# Editing a minibinder against a pyruvate/ketoisovalerate oxidoreductase domain

The target is a pyruvate/ketoisovalerate oxidoreductase catalytic domain-containing protein from candidate-phyla bacteria. Its binding site combines an exposed strand, a neighboring helix and a loop.

Target sequence: MNKNFNIVILGVGGQGLMTLLRVLSEAAFANGLDVKTSELHGLSQRGGSVSVYIRFGDKVWSPLAPQGQADLIIALEQQEALNGLYFANKETVFLVNQYETPTLAQSANQAEIEAELRKITEKVNFLPASELCQKQLANEVVSGVYLLGYALNNGYLPLKKETVIEAIKKTMPEKYQDLNIKALSLP

Starting 65-residue minibinder: MDFEEFKKEFAEKMKTKKVPNFEDESWDEEQQLVRIYLKNGITAIYFADKYTMDELVEEATEASK

Co-folded model of the target and the binder:
């Protein structure tokens, strides 16, 4: 029985969610997989939450983001991780970037966020991806690609790293390719 | 077929479909994709360079039913 692999990426506008969606879709297509993708309408008009959903496998019947079926959830900042609970089940892996868009207030601290996620799954990973990308590459904006690299190295994403590198080369402007390949390889 | 002709043909073919959940579409030429906005708040995304016209119309139709 074949199974689809379901990925949710959570963040806010400007954090590169569409870039990650394109890279993952290209990599899955290069492996001969069927791919369906979608995004969820945010309620906020500016700087609001954005979610994208990627499904791939031998045959994907719907681009819909069904409740409780995510295999991997990548949150590009901590506060957005709680929006992933709807999609999570006990086997879901969370990769949460320890980053917060500067605001006057936060709805929860990291410990509170982690506690909520762990009510659903034990597979919760908080990672200083933005900090490491800034420190090592002078560019915190590639933290999403760092998280993909972490997923690949830990077996959380059933794609080959080489296929993802080729997807970066195929989908990104040449001047950004080396930086993103470094980010993918940093974890 | 150039990108403007592709968009026009897609729109014409979609007019023949009964798609009650379809709200709107938009195209991103740089990324070669179409967004299909659905009335339930979901936006289906299709990379146009990965589909024939007929495949794309079928995908958008099924998503919009």
């Amino acid at each position: 029985m074949n199974k689809n692999f379901n990925i949710v990426i959570l963040g806010v506008g400007g954090q590169g969610l569409m870039t990650l969606l394109r890279v993952l879709s290209e990599a899955a297509f290069a492996n001969g997989l069927d791919v369906k993708t979608s995004e969820l309408h945010g309620l906020s008009q500016r700087g609001g939450s954005v979610s994208v959903y990627i499904r791939f496998g031998d045959k994907v019947w719907s681009p819909l983001a069904p409740q409780g079926q995510a295999d991997l959830i990548i949150a590009l900042e901590q506060q957005e991780a709680l929006n992933g609970l709807y999609f999570a089940n006990k086997e879901t892996v969370f990769l949460v970037n320890q980053y917060e868009t500067p605001t006057l207030a936060q709805s929860a601290n990291q410990a509170e966020i982690e506690a909520e996620l762990r009510k659903i799954t034990e597979k919760v990973n908080f990672l200083p991806a933005s900090e490491l990308c800034q420190k090592q590459l002078a560019n915190e904006v590639v933290s999403g690609v760092y998280l993909l690299g972490y997923a690949l190295n830990n077996g959380y994403l059933p794609l080959k790293k080489e296929t993802v590198i080729e997807a970066i080369k195929k989908t990104m402007p040449e001047k950004y390719q080396d930086l993103n390949i470094k980010a993918l390889s940093l974890p | 077929m150039d990108f403007e002709e592709f968009k026009k043909e897609f729109a014409e073919k979609m007019k023949t479909k009964k798609v009650p959940n379809f709200e709107d579409e938009s195209w991103d030429e740089e990324q070669q994709l179409v967004r299909i906005y659905l009335k339930n708040g979901i936006t289906a995304i299709y990379f146009a360079d990965k589909y024939t016209m007929d495949e794309l119309v079928e995908e958008a139709t099924e998503a919009s039913k």

The binder's third strand pairs with the target backbone at Thr37 and Glu39, between the target's helix (Met18 to Phe29) and its loop residues Pro63 and Leu64. All structures and binding outcomes here are computed, not measured. Each design edits the current lead, initially the starting sequence.

## Leucine 33 to isoleucine, lysine 50 to glutamate

Binder Leu33 grazes target Met18, while Lys50 forms a salt bridge with target Glu26 and rests against Phe29. Following these edits, the complex is predicted to be less stable, so neither is kept. The binder shifts, and Glu50 sits near target Glu26, where the two negative charges probably repel.

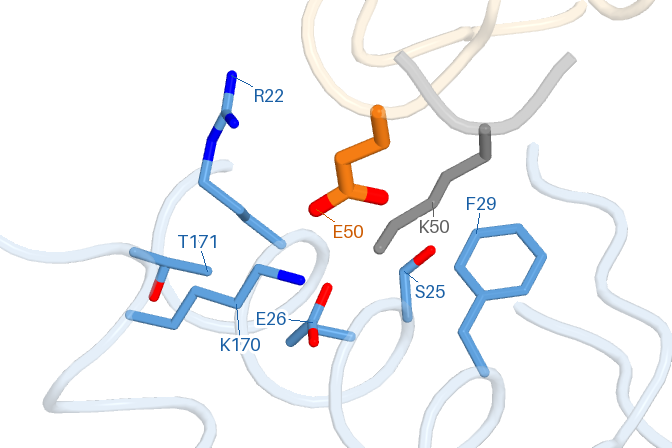
Lysine 50 to glutamate, with the old side chain gray, the new one orange, and target residues including Glu26 and Phe29 blue. These views use one predicted model apiece and draw its polar contacts as dashes; a bond that most other predictions lack is treated as absent in the text.

## Isoleucine 42 to methionine, threonine 43 to isoleucine

Binder Ile42 touches target Leu40 and Leu64, while Thr43 hydrogen-bonds to target His41 and the Glu39 backbone. When these edits are applied, modelled binding strengthens, making this the current lead. Ile43 keeps the backbone bond but loses His41. The longer Met42 also reaches target Tyr53, which may help, though neither edit is tested alone.

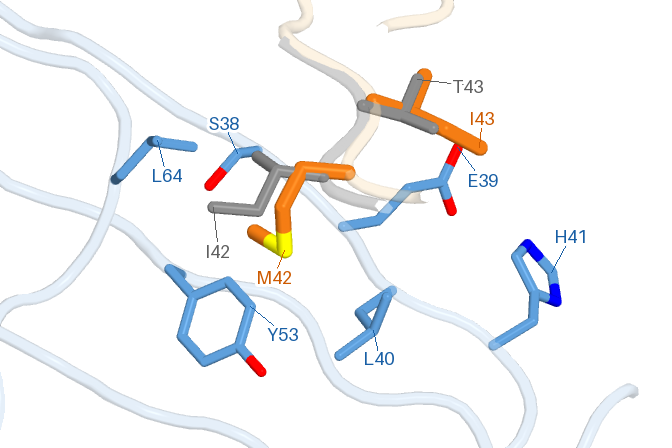
Isoleucine 42 to methionine and threonine 43 to isoleucine, beside target Glu39, Leu40, Tyr53 and Leu64.

## Glutamine 31 to tryptophan, isoleucine 43 to tyrosine

Binder Gln31 makes a backbone hydrogen bond to target Arg22, and Ile43 lies against target Glu39. This variant is predicted to bind about as well as the current lead, which stays. Trp31 covers target Met18, Thr19 and Arg22, but packing against target Glu39 and Tyr53 disappears, so gains and losses may cancel.

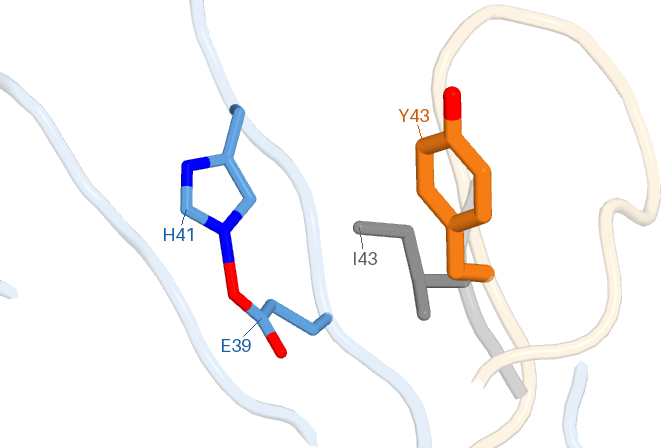
Isoleucine 43 to tyrosine, near target Glu39 and His41.

## Methionine 42 to threonine, phenylalanine 47 to methionine

Binder Met42 touches target Leu40, Tyr53 and Leu64, while Phe47 lies along the target helix. With both edits in place, the binder is expected to roughly match the current lead, and neither is kept. Thr42 retains only target Leu64, and Met47 only Ser25. New packing elsewhere, against target Leu21 and Arg22, may compensate.

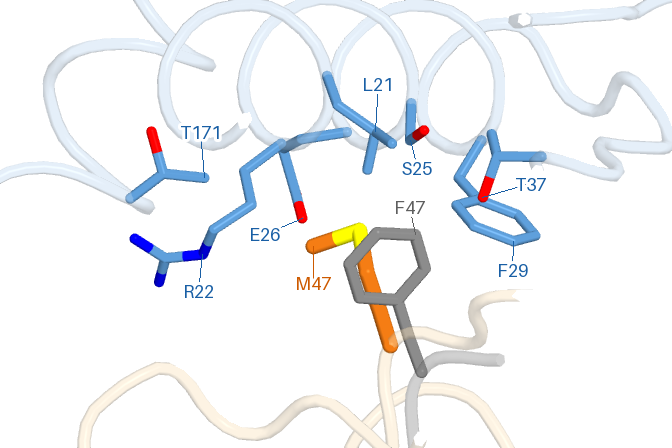
Phenylalanine 47 to methionine, beside target Leu21, Arg22, Ser25 and Phe29.

## Glutamate 59 to arginine, alanine 63 to leucine

Binder Glu59 forms a salt bridge with target Lys36, and binder Ala63 touches target Pro63. With these edits, predicted binding comes out far weaker, and both are dropped. No reliable bound arrangement emerges. Arginine could repel Lys36, or leucine could crowd Pro63.

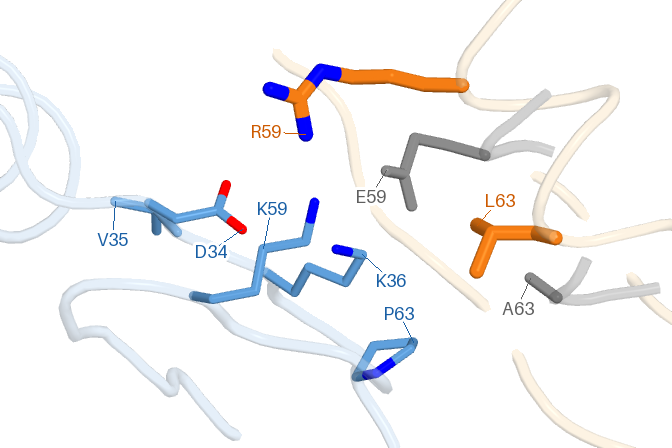
Glutamate 59 to arginine and alanine 63 to leucine, with target Lys36 and Pro63.

## Arginine 35 to leucine

Arg35, on the binder's second strand, pairs its charge with target Glu39. Following this edit, the computed complex is less stable, so arginine stays. Leu35 makes no lasting target contact, and binder Ile45 also loses touch with Glu39, suggesting that the salt bridge supports the strand pairing.

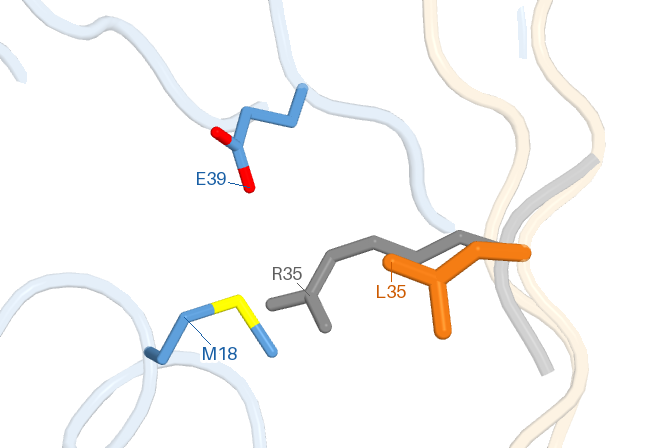
Arginine 35 to leucine, near target Met18 and Glu39.

## Alanine 63 to valine

Ala63, on the binder's second helix, meets target Pro63. When this edit is applied, contact with the target is predicted to strengthen, and the design becomes the current lead. Valine touches the same proline, and its extra methyl groups probably fit the ring more snugly.

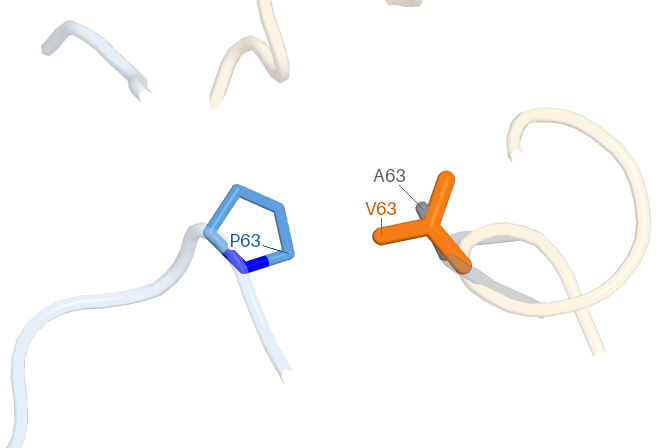
Alanine 63 to valine, beside target Pro63.

## Methionine 42 to phenylalanine, lysine 50 to glutamate

Binder Met42 sits among target Leu40, Tyr53 and Leu64, while Lys50 engages target Glu26 and Phe29. Set against the current lead, this variant is a far weaker predicted binder and is discarded. It docks differently, with Phe42 on target Leu40 and Gly42, and Glu50 hydrogen-bonding to target Lys36 and Thr37. These contacts apparently cannot replace the original ones.

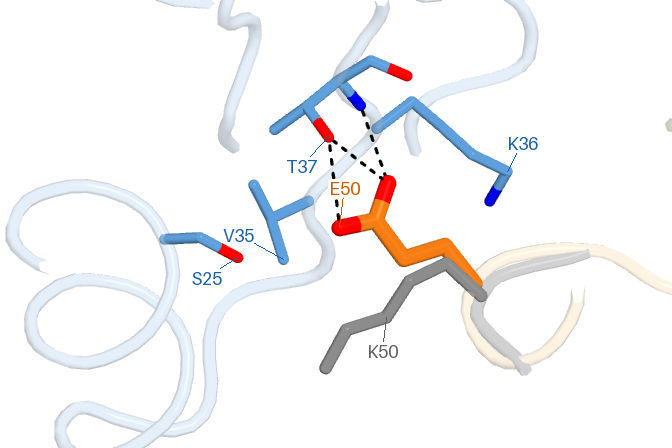
Lysine 50 to glutamate near target Lys36 and Thr37, with the old binder overlaid on the new pose.

## Lysine 50 to threonine

Binder Lys50 reaches from a loop to target Glu26 and Phe29, close to the like-charged target Lys170. With threonine in place, the binder is predicted to fall far short of the current lead, so lysine stays. The variant cannot be placed with confidence. Short, neutral threonine presumably supplies neither lysine's reach nor its charge.

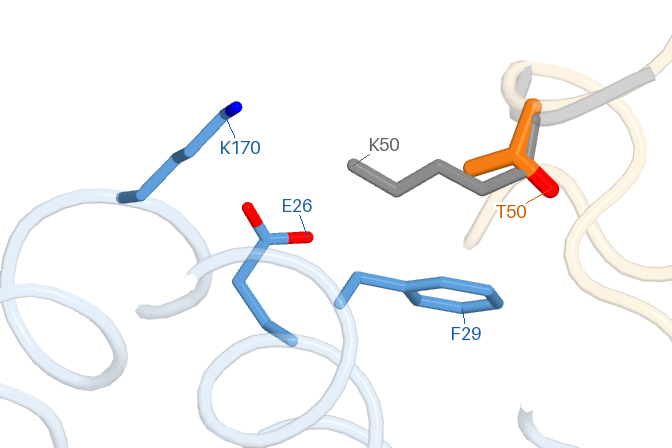
Lysine 50 to threonine, overlaid on the earlier pose beside target Glu26, Phe29 and Lys170.

## Phenylalanine 47 to tryptophan

Binder Phe47 contacts target Leu21, Arg22 and Ser25. With tryptophan, computed binding comes out about equal, and the current lead stands. Trp47 adds packing against target Phe29 and hydrogen bonds to Ser25 and Thr37. The larger ring seems to fit, but its bonds may merely replace bonds to water.

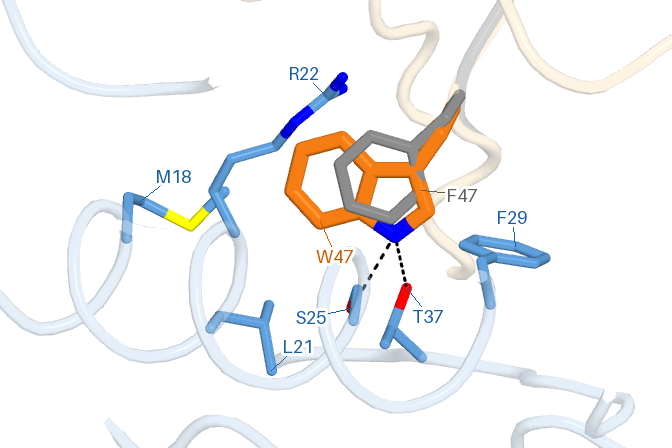
Phenylalanine 47 to tryptophan, among target Leu21, Ser25, Phe29 and Thr37.

## Valine 19 to proline, isoleucine 43 to glutamate

Binder Val19 sits in a loop without consistent target contact, while Ile43 packs and pairs backbones with target Glu39. Following these edits, the modelled complex is more stable, and both carry forward.

Pro19 likewise has no regular target partner, and Glu43 keeps the backbone bond while placing a like charge near Glu39, so these contacts do not explain the gain. A subtle resettling might: binder Gln31 gains contacts with target Arg22 and Val63 reaches target Leu64, although binder Ile45 loses some packing.

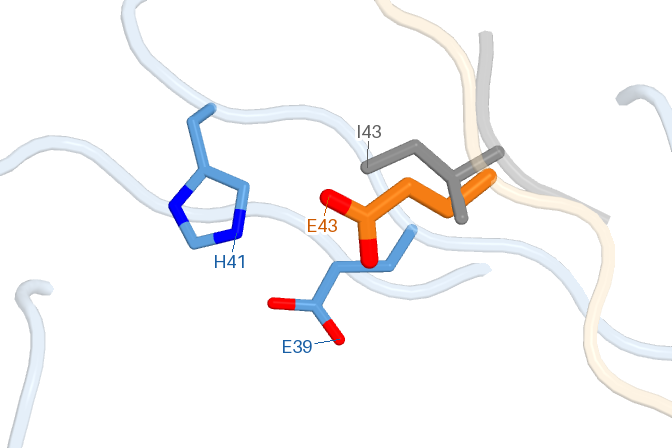
Isoleucine 43 to glutamate, near target Glu39 and His41.

## Phenylalanine 47 to tyrosine

Binder Phe47 now rests on target Leu21, Ser25 and Phe29. When this edit is applied, binding is expected to weaken sharply, so phenylalanine stays. Tyr47 touches target Arg22 and Ser25 but loses both hydrophobic partners. Its hydroxyl may be poorly accommodated, displacing the ring.

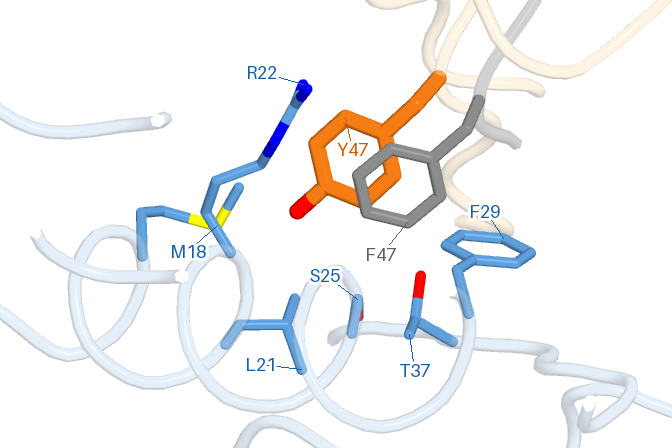
Phenylalanine 47 to tyrosine, beside target Leu21, Arg22, Ser25 and Phe29.

## Methionine 42 to phenylalanine, phenylalanine 47 to valine

Binder Met42 and Phe47 cover the patches around target Leu40 and Leu21, respectively. This variant is predicted to bind far more weakly than the current lead and is dropped. No convincing complex forms in the prediction. A rigid ring may fit poorly at 42, or valine may be too short at 47.

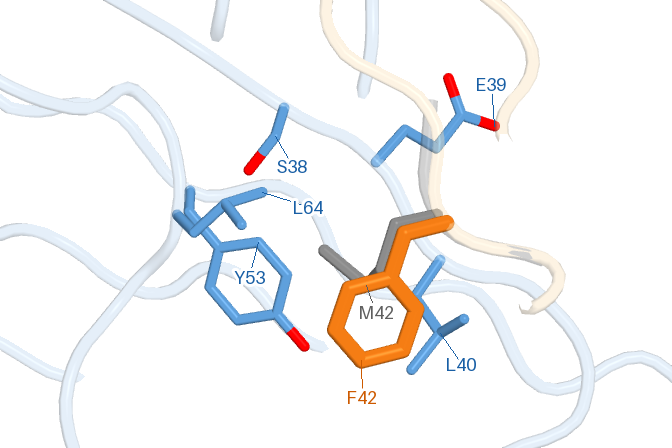
Methionine 42 to phenylalanine, overlaid on the earlier pose beside target Leu40, Tyr53 and Leu64.

## Alanine 44 to leucine, tyrosine 46 to glutamate

On the binder's third strand, Ala44 touches target Pro63 and Tyr46 leans on target Lys36. With both edits in place, the binder is predicted to greatly underperform the current lead, and neither is kept. Its placement is uncertain. Leucine may overfill a tight space, or the aromatic packing may be missed.

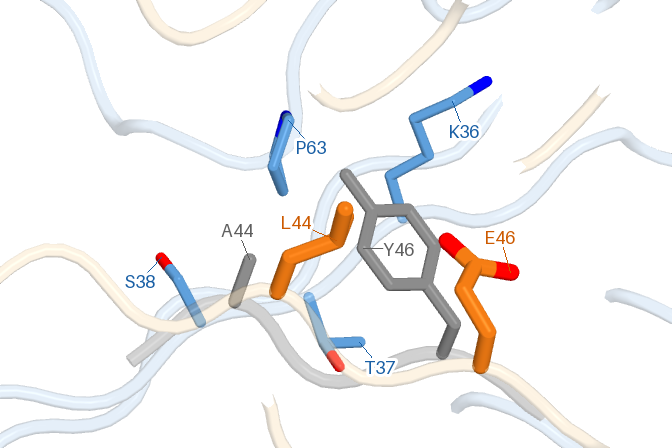
Alanine 44 to leucine and tyrosine 46 to glutamate, overlaid on the earlier pose near target Lys36 and Pro63.

## Glutamate 43 to proline, glutamate 59 to glutamine

Binder Glu43 pairs backbones with target Glu39, and Glu59 forms the salt bridge to target Lys36. With these edits, predicted binding comes out far weaker, and both are rejected. There is no dependable structure to inspect. Proline lacks the amide hydrogen used in strand pairing and glutamine lacks a charge, so either could contribute.

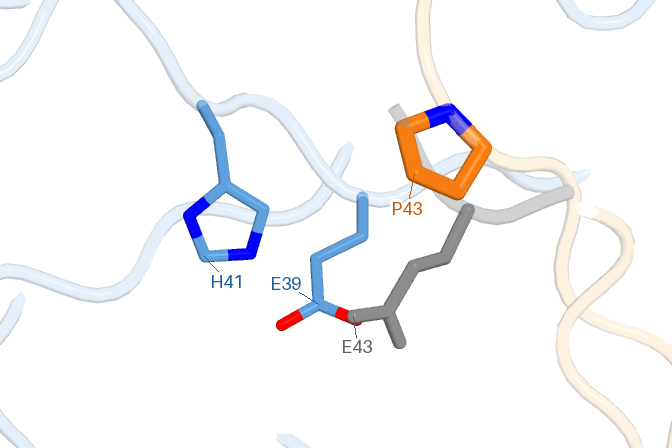
Glutamate 43 to proline, with target Glu39 and His41.

## The final design

The best design carries valine 19 to proline, isoleucine 42 to methionine, threonine 43 to glutamate (by way of isoleucine) and alanine 63 to valine. It is predicted to bind far better than the start, with a confidently modelled interface.

Final sequence: MDFEEFKKEFAEKMKTKKPPNFEDESWDEEQQLVRIYLKNGMEAIYFADKYTMDELVEEATEVSK

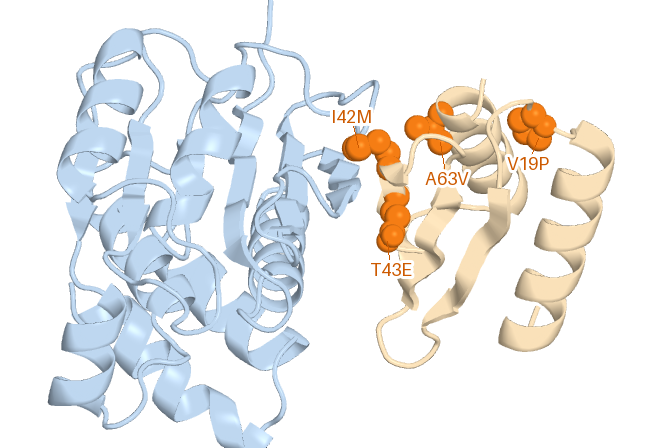
The final complex, with the target pale blue, the binder pale orange and side chains that differ from the start as orange spheres.

## What this target wants

The predictions favor a binder strand whose positions 43 and 45 pair backbones with target Glu39 and Thr37. Position 43 accepts varied side chains, though proline is suspect.

Around that strand, they favor well-fitted nonpolar groups: methionine at binder 42 against target Leu40, Tyr53 and Leu64, alanine at 44 and valine at 63 against target Pro63, and phenylalanine or tryptophan at 47 against the target helix. They also favor keeping binder Arg35 opposite target Glu39, Lys50 beside target Phe29, and probably Tyr46 and Glu59 at target Lys36.

Single edits argue against leucine at binder 35, tyrosine at 47 and threonine at 50. Phenylalanine at 42, leucine at 44 or 63, valine at 47 and glutamate at 50 also look risky, but appear only in paired edits.